# Reading the interface between an antibody Fv and acyl carrier protein

The target, acyl carrier protein: MSGQLAELNLEELREVVAKVLDIEAEELTDDADFVDDLEVDSLMALEVVVVLEKKYGVKIPESELKEFTCLSRAYELLQAKVQAR

The starting antibody Fv: VH: DVQLQESGPSLVKPSQTLSLTCSVTGDTDDNDMWSWIRKFPGNRLEYMGYVWYYEDTDYNPSLKSRISITRDTSKNQYYLDLNSVTTEDTATYYCANPLNGYWGQGTLVTVSA VL: DIVLTQSPATLSVTPGNSVSLSCRASQSVDLLLHWYQQKSHESPRLLIKFALALLSGIPSRFSGSGSGTDFTLSINSVETEDFGMYFCQQLLGLPDTFGGGTKLEIK

This is the structural model for those sequences.
Amino acid sequence: MSGQLAELNLEELREVVAKVLDIEAEELTDDADFVDDLEVDSLMALEVVVVLEKKYGVKIPESELKEFTCLSRAYELLQAKVQAR
Amino acid sequence: DVQLQESGPSLVKPSQTLSLTCSVTGDTDDNDMWSWIRKFPGNRLEYMGYVWYYEDTDYNPSLKSRISITRDTSKNQYYLDLNSVTTEDTATYYCANPLNGYWGQGTLVTVSA
Amino acid sequence: DIVLTQSPATLSVTPGNSVSLSCRASQSVDLLLHWYQQKSHESPRLLIKFALALLSGIPSRFSGSGSGTDFTLSINSVETEDFGMYFCQQLLGLPDTFGGGTKLEIK
């Protein structure tokens, strides 16, 4: 089962998300707001969703994107999904 | 601009391993996801899998026992190995990054005795 | 696997007229759907990402609409360079899948 062997690691998640957003990992702080602080728009969010779904073997419905406000919140939500699969 | 070029044999015998290379040149982005996709005679496209940062992979379950996708980031090269091929693996093979719309030119591989 | 059904299979049109191409998914893929054009002996070219977003460099006569299971690619005032195959791809995964294509040809 591809992607399911990857452990959810916060620093790895930071690097992956920062690469998709085309920003430095140092700019993607735990509590920086994706919309207000990092200017993530809906297209960028969908790119992140596709990458995360493939990497971790989970589904992130569009209705849940509102909950992904920052890296630490994304980590919590994604960790819950990995554990529930 | 980014350029993708597939390379490898155009003819492979049944039961052998099909090995292809994707060479990426130009102004590449570190967030790139590199996939292999094939187009069968009759225009059917099939997603084969991808490799991403830290060697993470995802494979089409229909190919899972036969496929390996790897990379060498120092050369900007991405590799497809497909084991135990049959004539049904005859197709045009593409490397692609579908998130940003870059596809290679494709290479036709014929599997024939 | 998520099946994408494209219709019509072939669409004949006189240049200058407008057309709509359909892609229907067997289950919701939200907005995770791409549209491609592929001309003879060329690689696929991404036109619309995530159902709605026109890629830079693609003419504004192309547009995408829809979400969930029903998606449309529209071409206003078809030009001669627009003839070829059009494919949709869903990126929800498990695995990604493509539609069977619509051939756009001159009438």
């Amino acid at each position: 089962m591809s992607g399911q062997l990857a452990e959810l690691n916060l620093e790895e998640l930071r690097e992956v998300v920062a690469k998709v957003l085309d920003i430095e990992a140092e700019e993607l702080t735990d509590d920086a707001d994706f919309v207000d602080d990092l200017e993530v728009d809906s297209l960028m969010a969908l790119e992140v969703v596709v990458v995360l779904e493939k990497k971790y073997g989970v589904k992130i419905p569009e209705s849940e994107l509102k909950e992904f406000t920052c890296l630490s919140r994304a980590y919590e939500l994604l960790q819950a999904k990995v554990q529930a699969r | 601009d980014v350029q993708l070029q597939e390379s490898g044999p155009s003819l492979v015998k049944p039961s052998q391993t099909l090995s292809l290379t994707c060479s990426v040149t130009g102004d590449t982005d570190d967030n790139d996801m590199w996939s292999w996709i094939r187009k069968f005679p009759g225009n059917r496209l099939e997603y084969m899998g991808y490799v991403w940062y830290y060697e993470d992979t995802d494979y089409n379950p229909s190919l899972k026992s036969r496929i390996s996708i790897t990379r060498d980031t120092s050369k900007n090269q991405y590799y497809l190995d497909l084991n135990s091929v049959t004539t049904e693996d005859t197709a045009t093979y593409y490397c692609a990054n579908p998130l940003n719309g870059y596809w290679g030119q494709g290479t036709l591989v014929t599997v024939s005795a | 696997d998520i099946v994408l059904t494209q219709s019509p299979a072939t669409l004949s049109v006189t240049p200058g007229n407008s057309v709509s191409l359909s892609c229907r998914a067997s289950q919701s893929v939200d907005l995770l759907l791409h549209w491609y054009q592929q001309k003879s002996h060329e690689s696929p070219r991404l036109l619309i990402k995530f159902a709605l977003a026109l890629l830079s460099g693609i003419p504004s006569r192309f547009s995408g609409s829809g979400s969930g299971t029903d998606f449309t690619l529209s071409i206003n005032s078809v030009e001669t360079e627009d003839f070829g195959m059009y494919f949709c791809q869903q990126l929800l995964g498990l695995p990604d899948t493509f539609g069977g294509g619509t051939k756009l040809e001159i009438k």

The site is largely helical. Target L43, L46, V50 and V51 form a hydrophobic patch, bordered by charged residues including E47, K54 and K55. The light chain covers much of this patch and reaches target K59 and E62, while the heavy chain extends to target E12, E15 and K19.

All structures and binding changes here are computed, not measured. Antibody residues are numbered sequentially along each chain, and each variant is built on the best design so far and compared with it.

## 1. Heavy-chain D30->N/W52->F

What is the expected binding outcome of heavy-chain D30->N/W52->F?

Binding probably improves, and both mutations are carried forward. In CDR-H1, heavy-chain D30 has no stable contact, whereas N30 rests against target D22, plausibly an easier neighbour for a neutral amide. In CDR-H2, the smaller ring at heavy-chain 52 exchanges target V51 for K54 and keeps K55. Light-chain L91 and L92 gain backbone hydrogen bonds, although light-chain D30 loses target E62. Neither mutation can be credited alone.

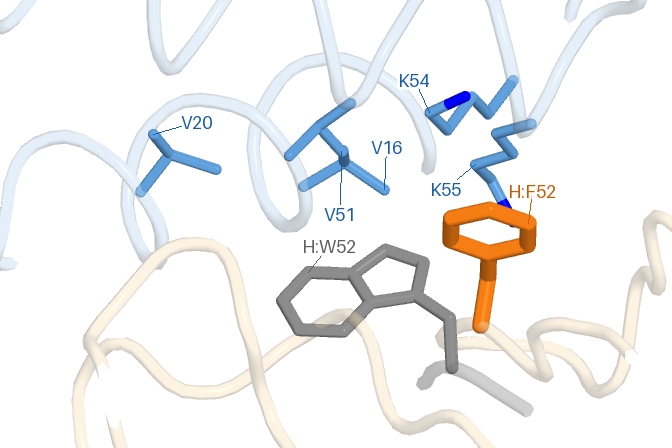
Heavy-chain W52->F near target V51, K54 and K55, with the old side chain gray, the new one orange and target residues blue. Here and below, any dashes link polar atoms that lie close in one sampled model; the description keeps to bonds found in a majority of the models.

## 2. Light-chain L55->M

How would you characterise the effect of light-chain L55->M on binding?

It is neutral in the prediction, so leucine stays. Neither side chain makes a lasting target contact from this CDR-L2 position, which probably explains the indifference.

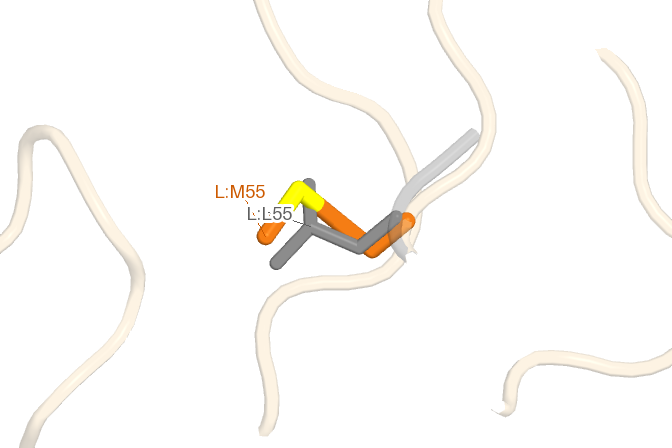
Light-chain L55->M, with no target residue near enough to draw.

## 3. Light-chain L92->H

Would the light-chain L92->H variant be preferred over the best design so far?

Yes, it is predicted to bind better and becomes the new best. Leucine at this CDR-L3 position offers only a backbone hydrogen bond to target K59. Histidine lies against K59 and hydrogen-bonds to target E53, suggesting that these charged surroundings suit it better than leucine. Light-chain D30 also regains target E62, and light-chain L32 regains target L46.

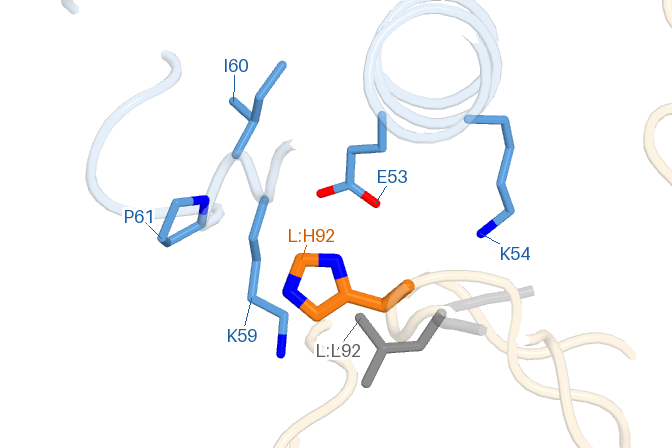
Light-chain L92->H beside target E53, K54 and K59.

## 4. Heavy-chain D32->G/Y54->R

Does heavy-chain D32->G/Y54->R improve affinity for the target?

No, predicted affinity is steady, and the pair is not kept. Arginine at heavy-chain 54 still leans on target E12 and replaces tyrosine's hydrogen bond to E15 with a salt bridge. Glycine at heavy-chain 32 gives up most contact with target K19, which instead pairs with heavy-chain D29. Gains and losses may cancel.

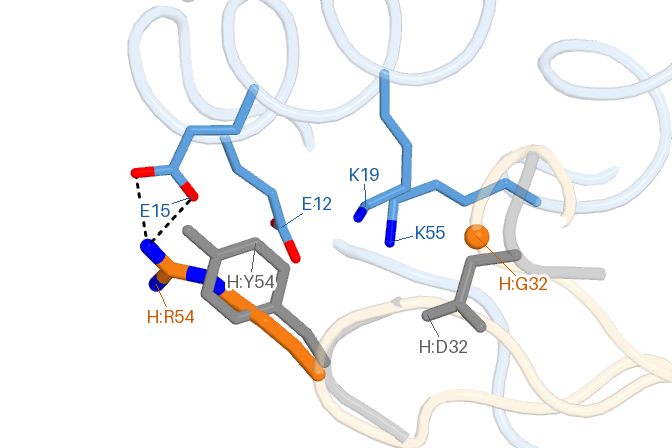
Heavy-chain D32->G/Y54->R with target E12, E15, K19 and K55.

## 5. Heavy-chain D56->E

How should heavy-chain D56->E rank against the best design so far?

It is level in modelled binding, and aspartate stays. Both acids form a salt bridge from CDR-H2 to target K55, and both sit near the like charge of target E12. The extra methylene changes neither relationship.

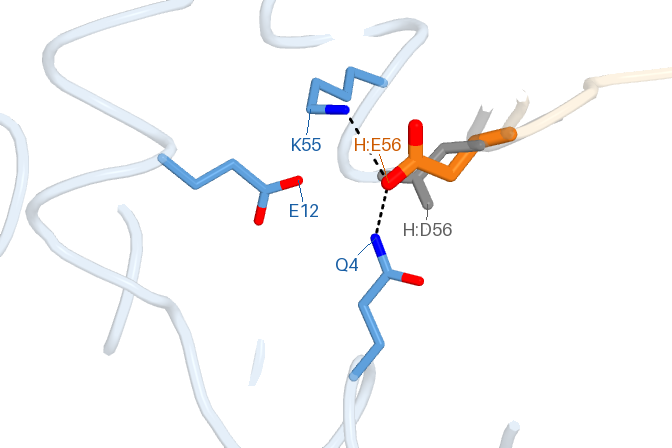
Heavy-chain D56->E among target Q4, E12 and K55.

## 6. Light-chain L31->V/D96->Y

Is the light-chain L31->V/D96->Y variant a tighter or a looser binder?

It is predicted to be much looser and is discarded. Beforehand, light-chain L31 in CDR-L1 touches target L46, and light-chain D96 in CDR-L3 forms a salt bridge with target K54. The variant cannot be placed reliably on the target, so its contacts are unknown, and this comparison cannot separate the mutations.

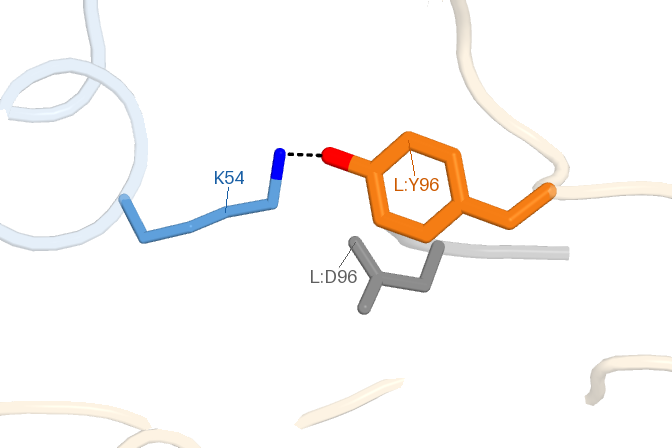
Light-chain D96->Y and target K54.

## 7. Light-chain D96->Y

What binding outcome is expected from light-chain D96->Y alone?

Binding is probably greatly diminished, so aspartate stays. Again no dependable pose emerges, showing that this mutation suffices without light-chain L31->V. Tyrosine cannot supply the negative charge that pairs with target K54, and its bulk may also be hard to accommodate.

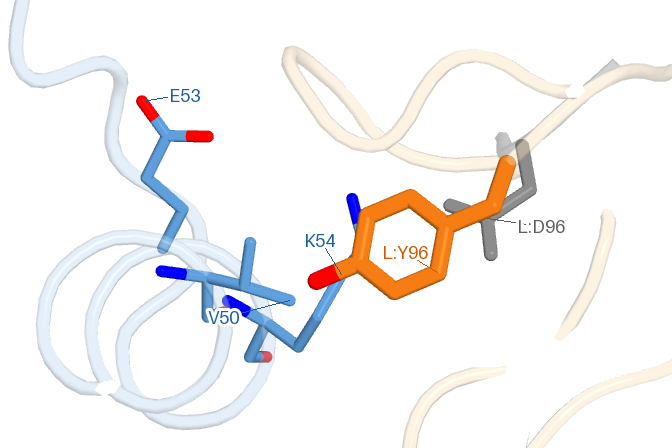
Light-chain D96->Y overlaid on the earlier design's pose, with target V50, E53 and K54.

## 8. Heavy-chain L99->I

What effect does heavy-chain L99->I have on binding?

Computed binding is essentially unaltered, and leucine is retained. Either isomer nestles against target E47 and V50, so this CDR-H3 position appears to tolerate different branching in a hydrophobic side chain of the same size.

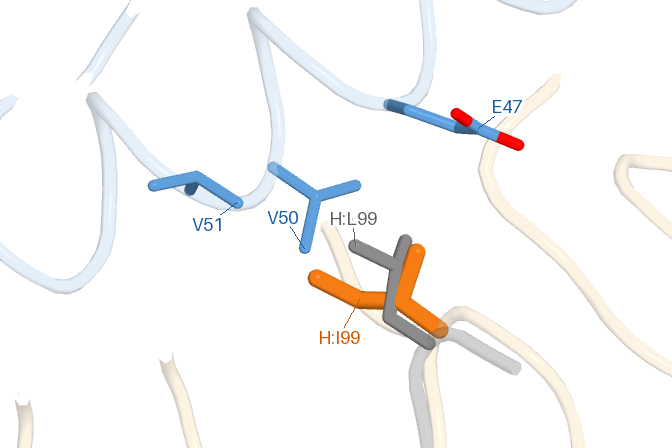
Heavy-chain L99->I facing target E47, V50 and V51.

## 9. Light-chain L32->V

Would light-chain L32->V be preferred for engaging the target?

No, the best design so far is predicted to bind better and stands. Leucine reaches from CDR-L1 to target L46 and V50, while valine only grazes V50. Light-chain D30 also loses target E62, and heavy-chain D32 loses target K19. Valine is hydrophobic but seems too short to cover the patch.

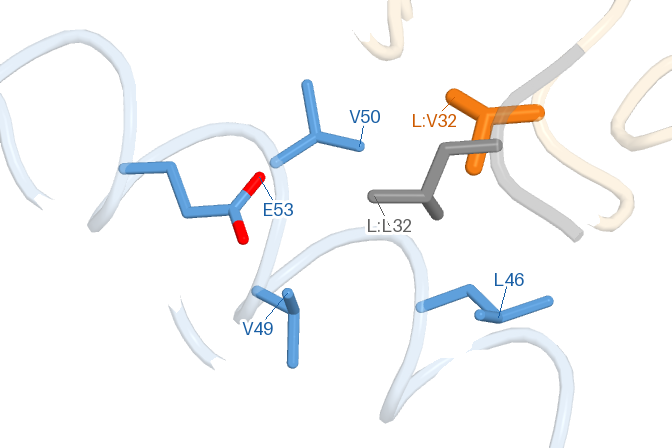
Light-chain L32->V opposite target L46, V49, V50 and E53.

## 10. Light-chain D30->S/D96->P

Does light-chain D30->S/D96->P raise affinity?

No, predicted affinity drops sharply, and both aspartates stay. Light-chain D30 lies against target E62 and hydrogen-bonds to its backbone, but serine scarcely reaches it. Proline at light-chain 96 touches target K54 without forming the salt bridge. That loss echoes variant 7, although either mutation could contribute here.

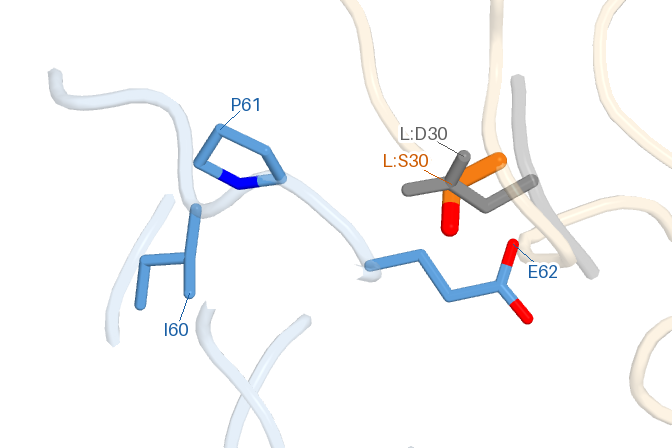
Light-chain D30->S near target I60, P61 and E62.

## 11. Light-chain G93->D/L94->F

Where should light-chain G93->D/L94->F rank against the best design so far?

The two are about level in predicted binding, so the pair is dropped. In CDR-L3, light-chain G93 only brushes target K54, whereas aspartate forms a salt bridge with target K59. Phenylalanine at light-chain 94 loses most of leucine's contact with K54. The pose shifts and light-chain D30 leaves target E62, so the new salt bridge comes with possible costs.

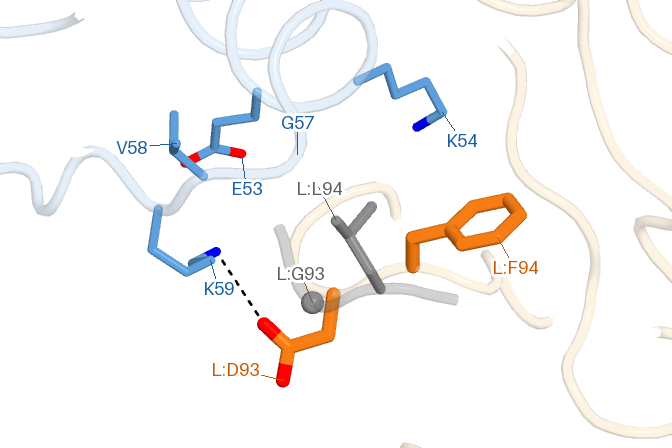
Light-chain G93->D/L94->F with target E53, K54, G57 and K59.

## 12. Light-chain D30->N

Does light-chain D30->N make a tighter or a looser binder?

The prediction is looser, and aspartate stays. Asparagine removes the like-charge pairing with target E62, but it loses the hydrogen bond to that residue's backbone and only skims target I60, P61 and E62. A carboxylate is a stronger hydrogen-bond acceptor than an amide, which may outweigh the repulsion here.

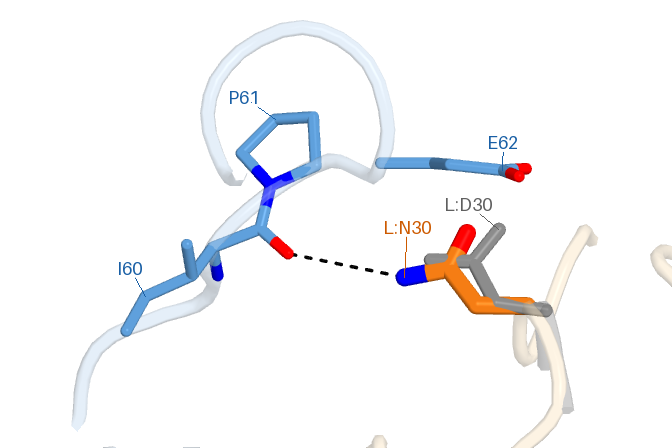
Light-chain D30->N beside target I60, P61 and E62.

## 13. Heavy-chain Y54->M/light-chain H92->G

What is the expected outcome of heavy-chain Y54->M/light-chain H92->G?

Binding is probably unchanged, and neither mutation is adopted. Methionine keeps tyrosine's contact with target E12 but loses the hydrogen bond to E15. Glycine gives up histidine's bond to target E53 and forms a backbone hydrogen bond with K59. The contacts do not readily explain the tie, but neither lost bond appears indispensable. The predicted gain in variant 3 may partly reflect removing leucine.

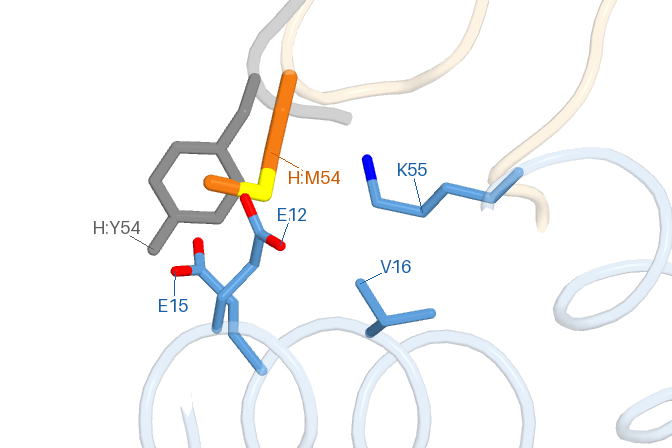
Heavy-chain Y54->M near target E12, E15, V16 and K55.

## 14. Heavy-chain Y54->N/light-chain F50->G

How would you describe the effect of heavy-chain Y54->N/light-chain F50->G?

It is strongly unfavourable to modelled binding, and the variant is set aside. Light-chain F50 in CDR-L2 spans target L43, L46, E47 and V50, while glycine retains only a faint contact with L43. Asparagine at heavy-chain 54 loses the bond to target E15 and hardly meets E12. Since other replacements there are tolerated in variants 4 and 13, the missing phenylalanine is the likelier cause, though it is not isolated.

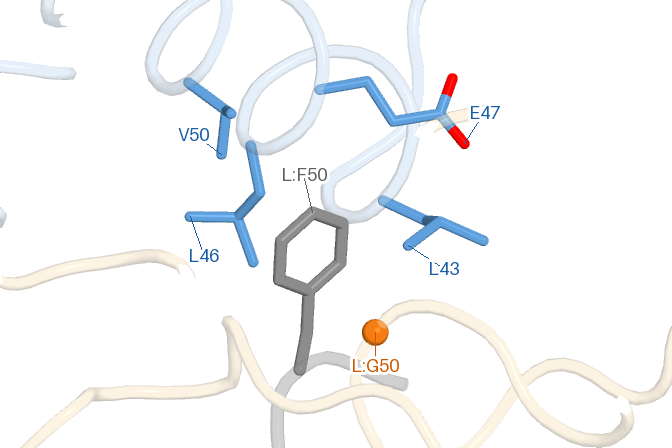
Light-chain F50->G opposite target L43, L46, E47 and V50.

## 15. Heavy-chain E55->G/D58->N

Would heavy-chain E55->G/D58->N be preferred over the best design so far?

Yes, it is expected to bind better, and both CDR-H2 mutations are carried forward. Heavy-chain D58 makes only slight contact with target K54, whereas asparagine settles against target L5 and K54 and hydrogen-bonds to the K54 backbone. Unlike a carboxylate, its amide can donate to a carbonyl. Heavy-chain T57 gains a backbone hydrogen bond with target Q4, and heavy-chain D32 a salt bridge with target K19. Neither residue at heavy-chain 55 holds a target contact, but glycine could help the loop adjust, so the credit cannot be divided.

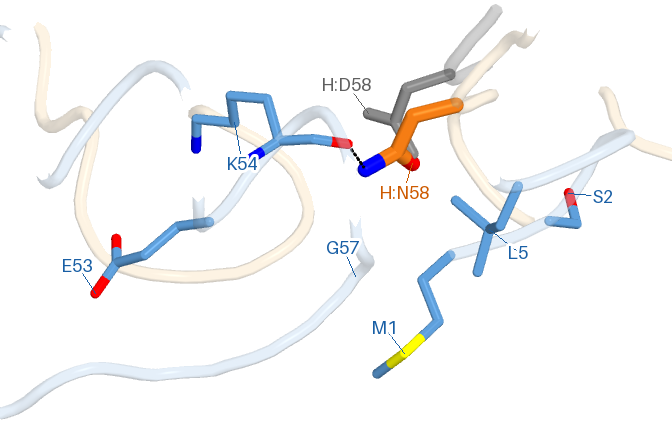
Heavy-chain D58->N among target M1, S2, L5 and K54.

## 16. Heavy-chain Y53->L/light-chain F50->E

Does heavy-chain Y53->L/light-chain F50->E improve affinity?

No, computed affinity falls steeply, and the pair is not kept. Glutamate at light-chain 50 still touches target L43 and L46, but loses V50 and brings a negative charge close to target E47. Heavy-chain 53 only skirts target K19 as either tyrosine or leucine, although nearby heavy-chain Y54 and Y59 lose hydrogen bonds. An acid on this hydrophobic patch is a plausible cause, but the heavy-chain mutation may contribute.

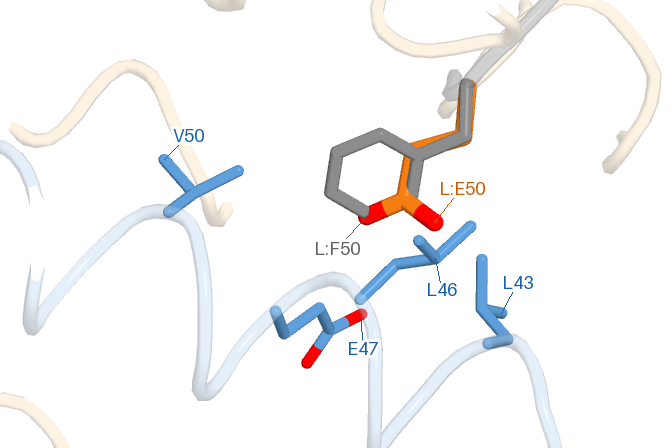
Light-chain F50->E facing target L43, L46, E47 and V50.

## The resulting design and what the target wants

The best design overall is variant 15: VH: DVQLQESGPSLVKPSQTLSLTCSVTGDTDNNDMWSWIRKFPGNRLEYMGYVFYYGDTNYNPSLKSRISITRDTSKNQYYLDLNSVTTEDTATYYCANPLNGYWGQGTLVTVSA VL: DIVLTQSPATLSVTPGNSVSLSCRASQSVDLLLHWYQQKSHESPRLLIKFALALLSGIPSRFSGSGSGTDFTLSINSVETEDFGMYFCQQLHGLPDTFGGGTKLEIK

It carries heavy-chain D30->N/W52->F/E55->G/D58->N and light-chain L92->H. Its interface is modelled with confidence, and it is predicted to bind far better than the starting Fv.

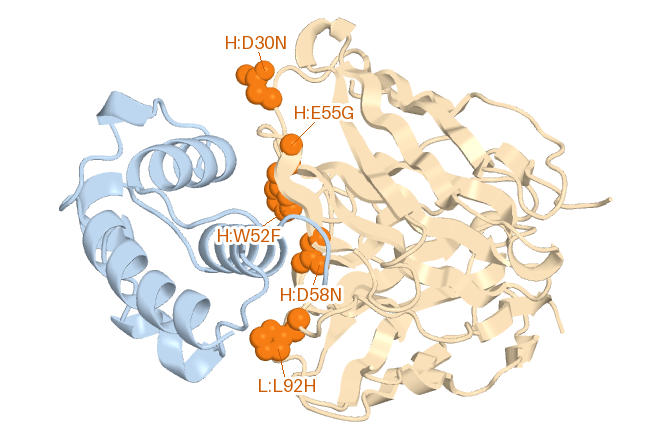
The final complex, with the target pale blue, the binder pale orange and side chains that differ from the start as orange spheres.

The predictions favour substantial hydrophobic side chains over target L43, L46 and V50: phenylalanine at light-chain 50, leucine at light-chain 32, and leucine or isoleucine at heavy-chain 99. They also favour aspartate at light-chain 96 to pair with target K54, and at light-chain 30 to meet the backbone of target E62. Either acid serves at heavy-chain 56, opposite target K55.

Around this core, they favour histidine over leucine at light-chain 92, near target E53 and K59. Heavy-chain N30 with F52, and G55 with N58, are supported only as pairs, the latter extending contact along the target's N-terminal segment. Heavy-chain 54 appears more permissive.

The changes they disfavour are shortening light-chain L32, replacing either of those light-chain aspartates and, judging from paired mutations, putting glycine or an acid at light-chain 50. Neither adding a salt bridge nor removing a like-charge pairing guarantees better predicted binding.